Antibody side chains against a nuclear transport factor 2 family protein

The surface covered by this antibody Fv combines helices, strands and loops of a nuclear transport factor 2 family protein from Actinomycetes, with charged and hydrophobic side chains close together. None of these binders has been made or assayed; the structures and binding effects are all computed.

Target sequence: MATSTPTARTDIAAALTDLLLTPGLELTEAVERHFAPDYRQRTDGRWDDRDEFMAHIAHLRTIVAGGSVQVLDEVAQGDRYADRHIIDVAKTDGSTVRTEVYLFGEFAPDGRFRRIEEATLMIEGADADRNLGSAR

Starting binder: VH: EVQLQQSGPELVRPGASMKISCKASGYTFTFFNMNWVKQSHGKNLEWIGLIRPYSDKTSYNQKFKGKATLTVDKSSSTAYMELLSLTSEDSAVYYCARDDWFYWVLDASDYWGQGTTLTVSS VL: QAVVTQESALTTSPGETVTLTCRSSTGAITALDHANWVQEKPDHLFTGLIGGTSNRVPGVPARFSGSLIGDKAALTITGAQTEDEAIYFCALDSDKRWVFGGGTKLTVL

In silico complex, binder last:
């Protein structure tokens, strides 16, 4: 028998779609599909464990009315992953947000994400004064 | 309308323990961290700690470890801070304050409770 | 272990622009410190003004803005008004650990 078997890796666009853009999919099921039991995420310098990540996604699900994910650059080697993607969000209050995300990740042996570290850049928002780089 | 309603003022004896409540309304309680802050002599603010209601996880200022215990009751959307072994140095006004943060979509808001005055006297 | 330092007091006049600053003992303040600005008015009335360095809390007047200037976080009031007389606190949130500054008493004469 083979001493190793390739495991299909989680597709970041599929993961984000299930997290935010798939009506009727339970949050626990979406997270279990794509993220390992020991998942941790660092966003803009703040670490969340799996429960904290789920809490943030649960919150986002109540304010997201729709949107899209576009992967602009993506590389993987071994268990290491990196991408640059755009998240477009239409909020329930009628406003829209466009955020560019730069991330590095690590896959668990079963192909789910075990760790993501990301930095975010709001490109377009309902409130232009929310952008840290307002002088851009 | 977001509102944080704290329990009323307390007069307690040295050595006692007491618990301050902070009832949240107007938002989903489990989505935001709750900070607790001490204001001494009507001016200086000291961060005591925070609790994330979704997971019950806490982070404490080292100065307040062993003095303060933060808890939540999710069913009543209420945060609590218990202060132990009270002394006159614990006489202060205490606040709860909501910490607003989430991924990819920024929504900056930060609400404070009205404060709870604690007087520790013999 | 960070110490956050602010001017103890500043005086301005109605219509003037004033900038309050916030410095950390551990180094330059960056976007990762998520600087917050909070206003205290008489009778312990605390109101959040700015979060995440520059994000104005909904309902806060546009004359309040937050930024990073050099190694510091800054709160700028463009066209100060008499009701802006208050104590202003800076707070840094580094990975869910908060440190408050000592506060700046702003007098508007």
């Amino acid at each position: 028998m083979a001493t190793s078997t390739p495991t299909a890796r989680t597709d970041i666009a599929a993961a984000l779609t299930d997290l935010l853009l798939t009506p009727g999919l339970e949050l626990t099921e979406a997270v279990e599909r794509h993220f390992a039991p020991d998942y941790r995420q660092r966003t803009d310098g703040r670490w969340d464990d799996r429960d904290e990540f789920m809490a943030h996604i649960a919150h986002l699900r109540t304010i997201v009315a729709g949107g899209s994910v576009q992967v602009l650059d993506e590389v993987a080697q071994g268990d290491r992953y990196a991408d640059r993607h755009i998240i477009d969000v239409a909020k329930t209050d009628g406003s829209t947000v466009r955020t560019e995300v730069y991330l590095f990740g690590e896959f668990a042996p079963d192909g789910r994400f075990r760790r993501i570290e990301e930095a975010t850049l709001m490109i377009e928002g309902a409130d232009a004064d929310r952008n840290l780089g307002s002088a851009r | 309308e977001v509102q944080l309603q704290q329990s009323g003022p307390e007069l307690v004896r040295p050595g006692a323990s007491m618990k301050i409540s902070c009832k949240a309304s107007g938002y989903t309680f489990t989505f935001f961290n709750m900070n607790w802050v001490k204001q001494s002599h009507g001016k200086n603010l000291e961060w005591i700690g925070l609790i994330r209601p979704y997971s019950d996880k806490t982070s404490y200022n080292q100065k307040f470890k062993g003095k303060a215990t933060l808890t939540v009751d999710k069913s009543s959307s209420t945060a609590y801070m218990e202060l132990l072994s009270l002394t006159s140095e614990d006489s202060a006004v205490y606040y709860c304050a909501r910490d607003d943060w989430f991924y990819w979509v920024l929504d900056a808001s930060d609400y404070w409770g009205q404060g709870t005055t604690l007087t520790v006297s013999s | 272990q960070a110490v956050v330092t602010q001017e103890s007091a500043l005086t301005t006049s109605p219509g003037e622009t004033v900038t309050l600053t916030c410095r950390s003992s551990t180094g330059a303040i960056t976007a990762l410190d998520h600087a917050n600005w909070v206003q205290e008015k008489p009778d312990h009335l605390f109101t959040g003004l700015i979060g995440g360095t520059s994000n104005r809390v909904p309902g806060v007047p546009a004359r309040f803005s937050g930024s990073l200037i050099g190694d510091k976080a800054a709160l700028t009031i463009t066209g100060a008004q008499t009701e802006d007389e208050a104590i202003y606190f800076c707070a840094l949130d580094s990975d869910k650990r908060w440190v408050f500054g000592g506060g700046t008493k702003l007098t508007v004469l």

Binder residues are marked HC (heavy chain) or LC (light chain), and unmarked residues belong to the target. Numbering is sequential along each chain. Each design is built on and compared with the reference, the best design so far, initially the starting binder.

1. Problem: What does HC Tyr54→Phe in CDR-H2 do? Solution: It is predicted to impair binding. The ring keeps helical Met54 and Ala55 but loses Asp51, the binder shifts, and HC Trp104 loses its hydrogen bond to Glu118. The hydroxyl may help seat the ring beside an acidic residue.

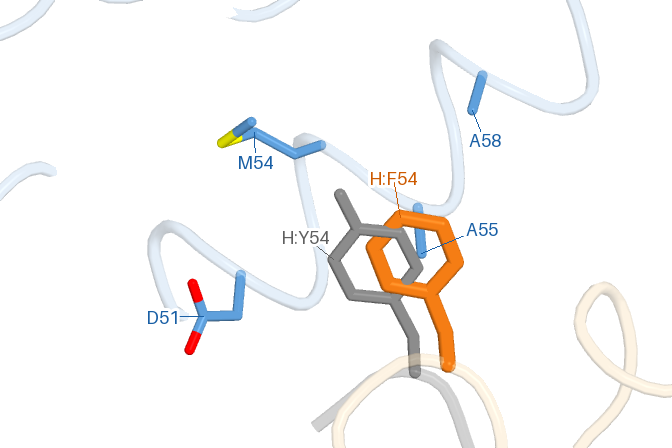
HC Tyr54→Phe near Asp51, Met54 and Ala55, with the old side chain gray, the new one orange and target residues blue. Here and below, any dashes link polar atoms that lie close in one sampled model; the description keeps to bonds found in a majority of the models.

2. Problem: How does LC Ala31→Ile in CDR-L1 fare? Solution: The swap is predicted to be harmless, with no clear gain. Neither residue holds a steady target contact, so the added bulk probably has nothing to engage. The reference stays.

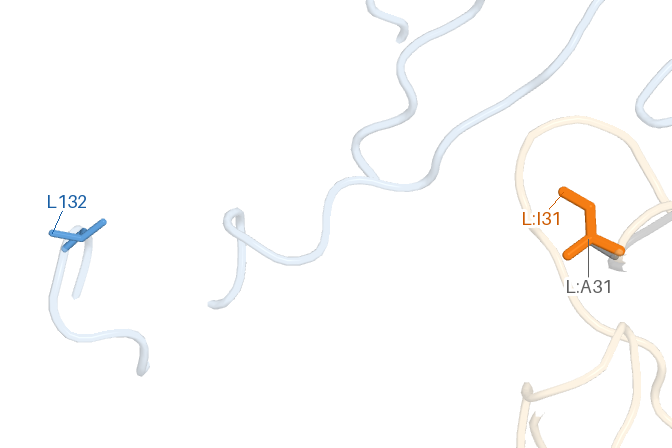
LC Ala31→Ile, shown with Leu132.

3. Problem: What follows from LC Ser54→Pro in CDR-L2? Solution: Predicted binding is essentially unchanged. Both residues only graze Arg130, suggesting that this peripheral position can accept a rigid ring without profiting from it. The swap is not kept.

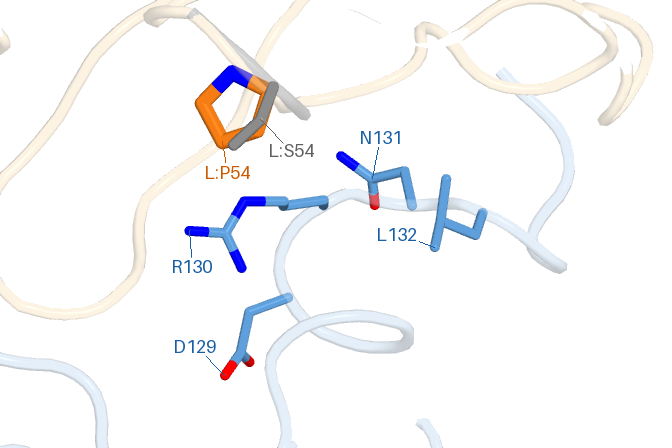
LC Ser54→Pro near Asp129, Arg130 and Asn131.

4. Problem: What is the effect of HC Trp101→Arg in CDR-H3? Solution: It is predicted to be severely damaging. Tryptophan lies against Thr43, Arg46 and His56, whereas the variant cannot be placed reliably on the target. Losing a broad ring and bringing positive charge near Arg46 are both plausible causes.

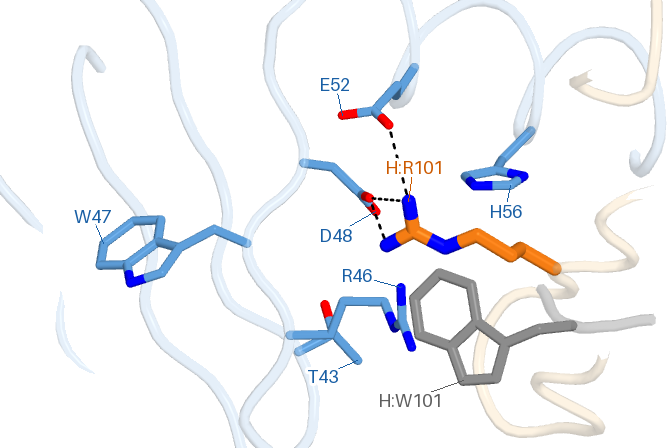
HC Trp101→Arg with Thr43, Arg46 and His56.

5. Problem: How does HC Tyr54→Asp/HC Trp104→Arg compare? Solution: This is a far poorer predicted binder, with no dependable binding geometry. HC Trp104 of CDR-H3 normally nestles among Leu16, Leu20, Ile57, Leu60 and Ile87, an unwelcoming place for a charge. Aspartate at HC position 54 could also repel Asp51, so neither swap can be blamed alone.

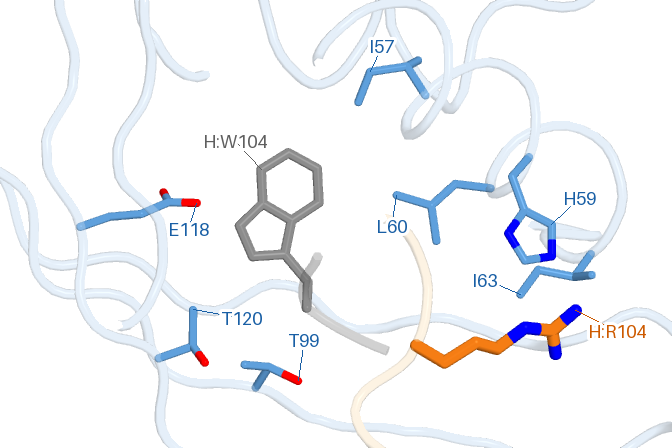
HC Trp104→Arg near Ile57, Leu60, Thr99 and Glu118, with the variant laid onto the earlier design's pose.

6. Problem: What does LC Asp95→Ser in CDR-L3 do? Solution: It is predicted to be harmful. Aspartate hydrogen-bonds to the backbone of strand residue Trp47, while serine makes no lasting contact and the binder repositions. The shorter side chain probably cannot reach this anchor.

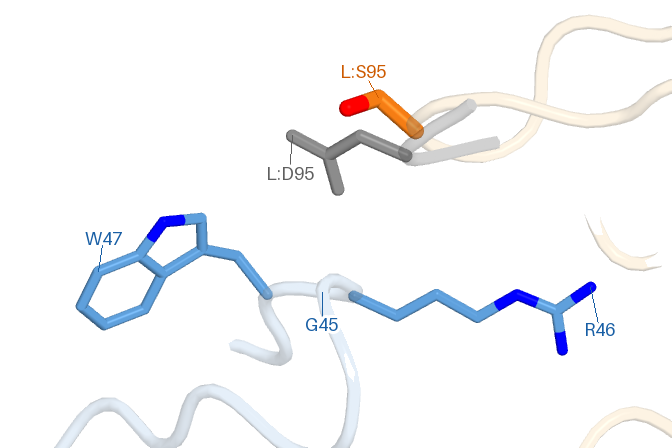
LC Asp95→Ser beside Gly45, Arg46 and Trp47.

7. Problem: What comes of HC Phe31→Ile/LC Asn55→Tyr? Solution: The pair is predicted to impair binding. In CDR-H1, isoleucine retains Ala58 and His59 but loses Thr62. The CDR-L2 tyrosine meets Leu132, where asparagine only brushed Arg130. Reduced helix coverage may outweigh that gain, though the swaps are not separated.

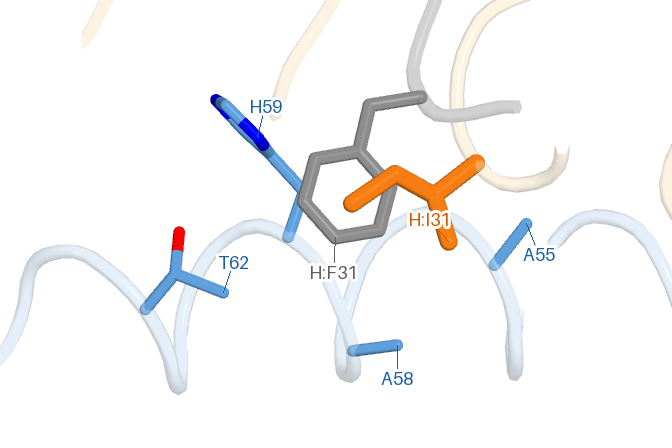
HC Phe31→Ile with Ala58, His59 and Thr62.

8. Problem: How does HC Phe102→Leu in CDR-H3 fare? Solution: It is predicted to improve binding, and becomes the reference. Leucine keeps His59 and Leu60 and trades Ile63 for His56. HC Tyr103 also reaches Leu60, although HC Trp104 loses its bond to Glu118. A smaller aliphatic side chain may fit this helix face more comfortably.

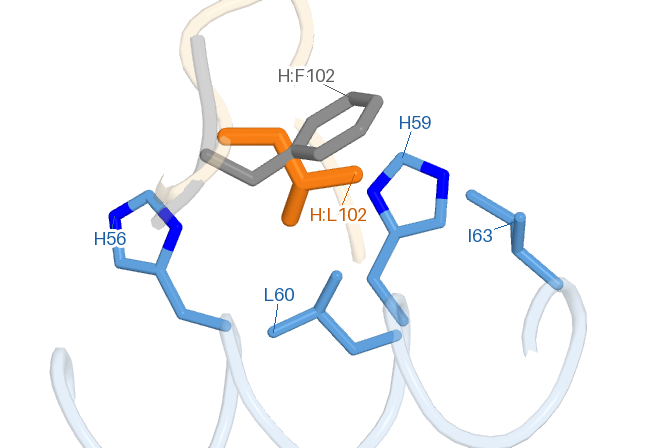
HC Phe102→Leu among His56, His59, Leu60 and Ile63.

9. Problem: What is the effect of LC Leu32→Pro/LC Arg56→Tyr? Solution: It is predicted to be very harmful. Proline gives up the CDR-L1 contact with loop residue Asp44. The CDR-L2 tyrosine meets Arg130, whereas the reference's arginine has no stable partner. HC Asp107 also loses its salt bridge to Arg46. Proline may disturb the light chain's hold on this region, but its share is uncertain.

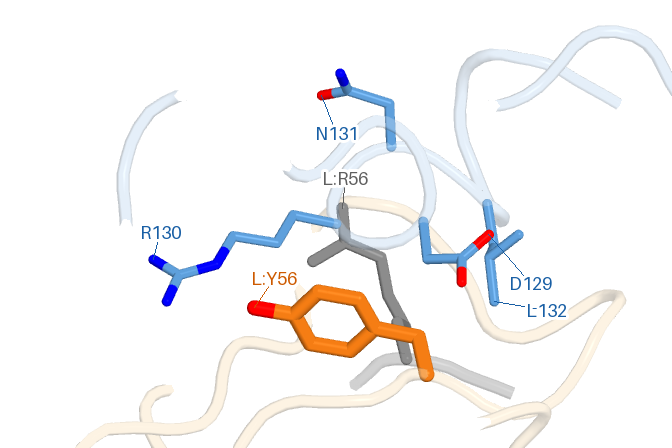
LC Arg56→Tyr near Asp129 and Arg130, with the old binder laid onto the new pose.

10. Problem: How does HC Phe31→Ser/LC Pro58→Gln compare? Solution: It is a poorer predicted binder. Serine keeps only His59, surrendering Ala58 and Thr62, while glutamine in CDR-L2 adds a contact with Asn131. As in design 7, the helix seems to prefer the broad ring, although a second swap again clouds the inference.

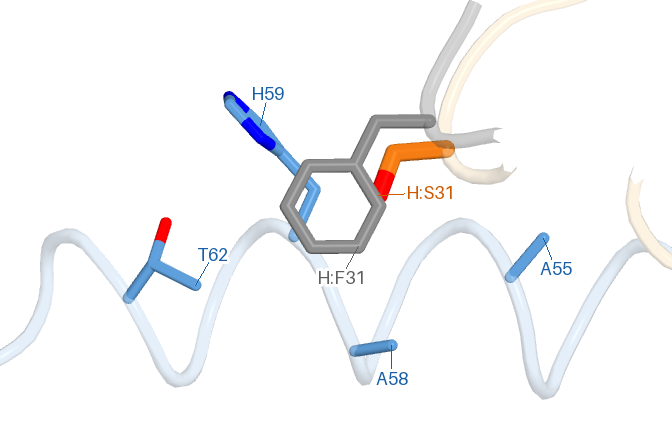
HC Phe31→Ser beside Ala58, His59 and Thr62.

11. Problem: What does LC Lys96→His in CDR-L3 do? Solution: The swap is predicted to be advantageous and is carried forward. Lysine's salt bridges to Asp48 and Glu52 disappear, but histidine keeps the Trp47 backbone bond, hydrogen-bonds to Asp48 and rests against Arg46. HC Arg52 now pairs with Asp48, and HC Trp104 regains its bonds to Thr99 and Glu118. A mostly neutral ring may suit the vicinity of Arg46 better than a positive charge.

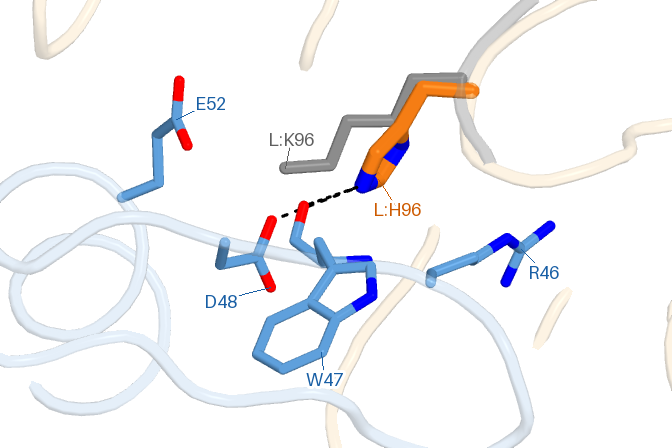
LC Lys96→His with Arg46, Trp47, Asp48 and Glu52.

12. Problem: What follows from HC Leu102→Val? Solution: It is predicted to be tolerated, without clear benefit, so leucine stays. Valine keeps His59 and Leu60 but loses His56. That contact therefore seems dispensable, and compact hydrophobic shape is the likelier explanation for design 8.

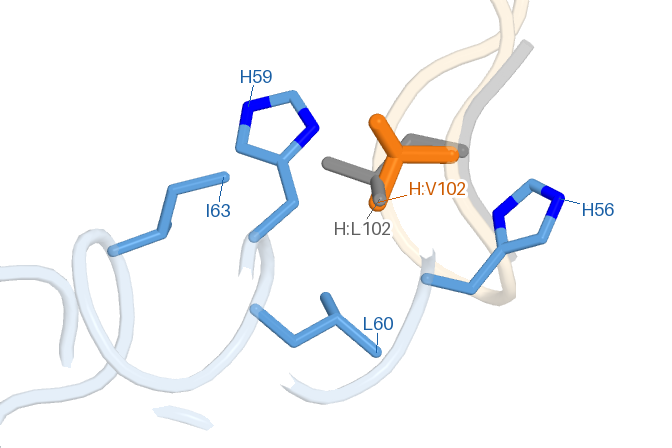
HC Leu102→Val near His56, His59 and Leu60.

13. Problem: How does HC Tyr54→Arg/LC Asp93→Tyr fare? Solution: It is predicted to impair binding greatly, and no trustworthy complex emerges. The swaps remove the ring lying on Asp51, Met54 and Ala55 and the CDR-L3 carboxylate paired with Arg46. Either loss could be responsible.

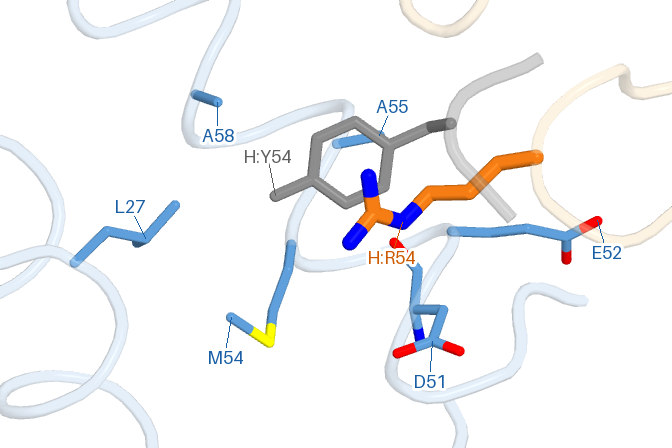
HC Tyr54→Arg near Asp51, Glu52, Met54 and Ala55.

14. Problem: What comes of HC Arg52→Asn/HC Lys57→Asn in CDR-H2? Solution: The result is a much poorer predicted binder. Arginine's salt bridges to Asp48 and Glu52 dwindle to a glancing contact with Glu52, lysine's bridge to Asp49 becomes a hydrogen bond, and the binder moves. This acidic patch appears to want long, positive side chains.

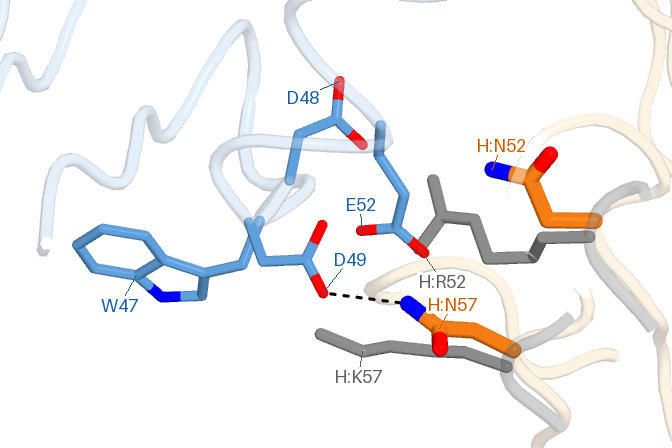
HC Arg52→Asn/HC Lys57→Asn facing Asp48, Asp49 and Glu52.

15. Problem: What is the effect of HC Arg52→Asn/HC Leu106→Pro? Solution: It is predicted to be damaging. The arginine's bridges vanish again, but HC Lys57 now pairs with Glu52, perhaps softening the loss relative to design 14. In CDR-H3, proline contacts Met122 in place of leucine's Asp129, and HC Asp107 lets go of Arg46. Both swaps may contribute.

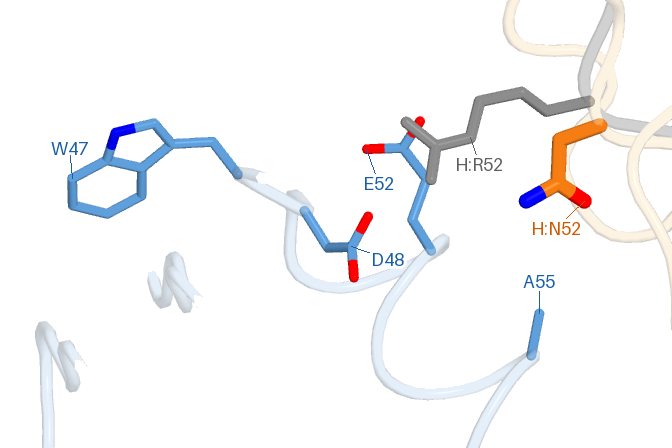
HC Arg52→Asn with Asp48, Glu52 and Ala55.

16. Problem: How does HC Tyr27→Glu/HC Tyr103→Gln compare? Solution: The pair is predicted to be harmful. HC Tyr103 lies against Gln41, Thr43, Phe53 and His56 and hydrogen-bonds to Asp48; glutamine sustains none of this, and the binder settles differently. The CDR-H1 swap merely adds a faint contact with His59, so the CDR-H3 ring is the likelier loss.

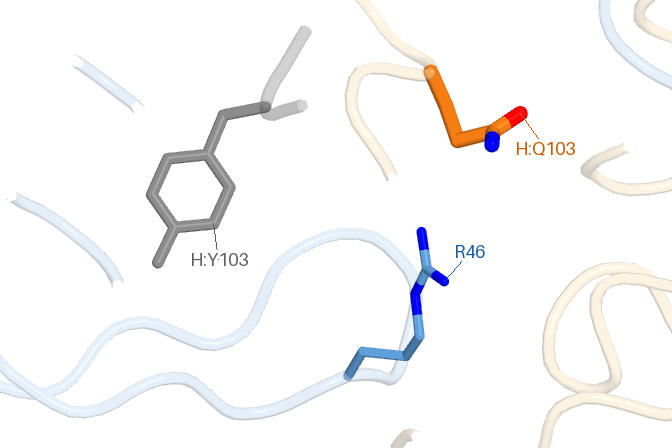
HC Tyr103→Gln shown with Arg46, the old binder laid onto the new pose.

17. Problem: What does HC Leu106→Gly/HC Asp107→Glu in CDR-H3 do? Solution: It is predicted to be helpful, and both swaps are kept. Glycine abandons Asp129 and only skims Met122, while glutamate preserves the Arg46 salt bridge. HC Val105 gains Val89, and HC Ser55 gains Asp51. Extra flexibility and a longer acidic side chain may let the loop settle better, but neither swap is tested alone.

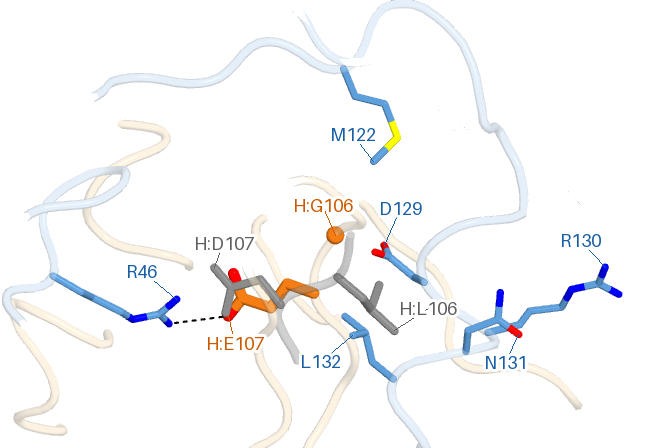
HC Leu106→Gly/HC Asp107→Glu near Arg46, Met122 and Asp129.

Design 17 is the best overall, carrying HC Phe102→Leu/HC Leu106→Gly/HC Asp107→Glu/LC Lys96→His. It is a far better predicted binder than the start, with a confidently modelled interface.

Final binder: VH: EVQLQQSGPELVRPGASMKISCKASGYTFTFFNMNWVKQSHGKNLEWIGLIRPYSDKTSYNQKFKGKATLTVDKSSSTAYMELLSLTSEDSAVYYCARDDWLYWVGEASDYWGQGTTLTVSS VL: QAVVTQESALTTSPGETVTLTCRSSTGAITALDHANWVQEKPDHLFTGLIGGTSNRVPGVPARFSGSLIGDKAALTITGAQTEDEAIYFCALDSDHRWVFGGGTKLTVL

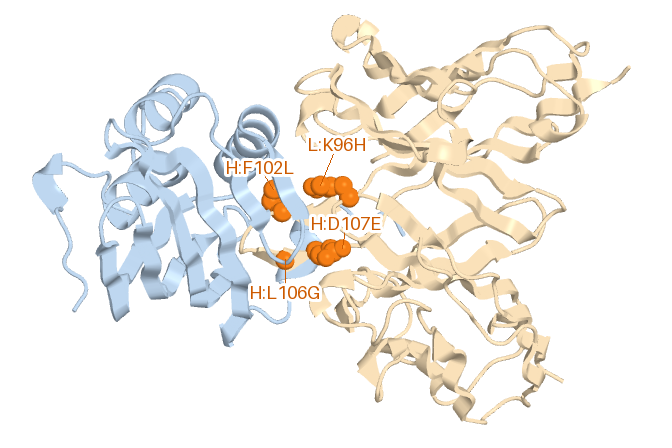
The final complex, with the target pale blue, the binder pale orange and side chains that differ from the start as orange spheres.

The predictions favor a hydrophobic CDR-H3 core: HC Trp101 against Thr43, Arg46 and His56, HC Tyr103 against Phe53 and Asp48, and HC Trp104 among the target's leucines and isoleucines. HC position 102 suits leucine or valine. Along the helix, they favor HC Tyr54 and probably HC Phe31.

Around this core, they favor matched polar partners. HC Arg52 and HC Lys57 face the acidic stretch from Asp48 to Glu52. LC Asp93 and HC Glu107, the latter accompanied by HC Gly106, pair with Arg46, while LC Asp95 and LC His96 hold the Trp47 backbone.

The predictions discourage charging the core tryptophan positions, shortening the polar anchors, or giving up these contacts for peripheral ones around Arg130 to Leu132. Support is firmest where a swap is tested alone.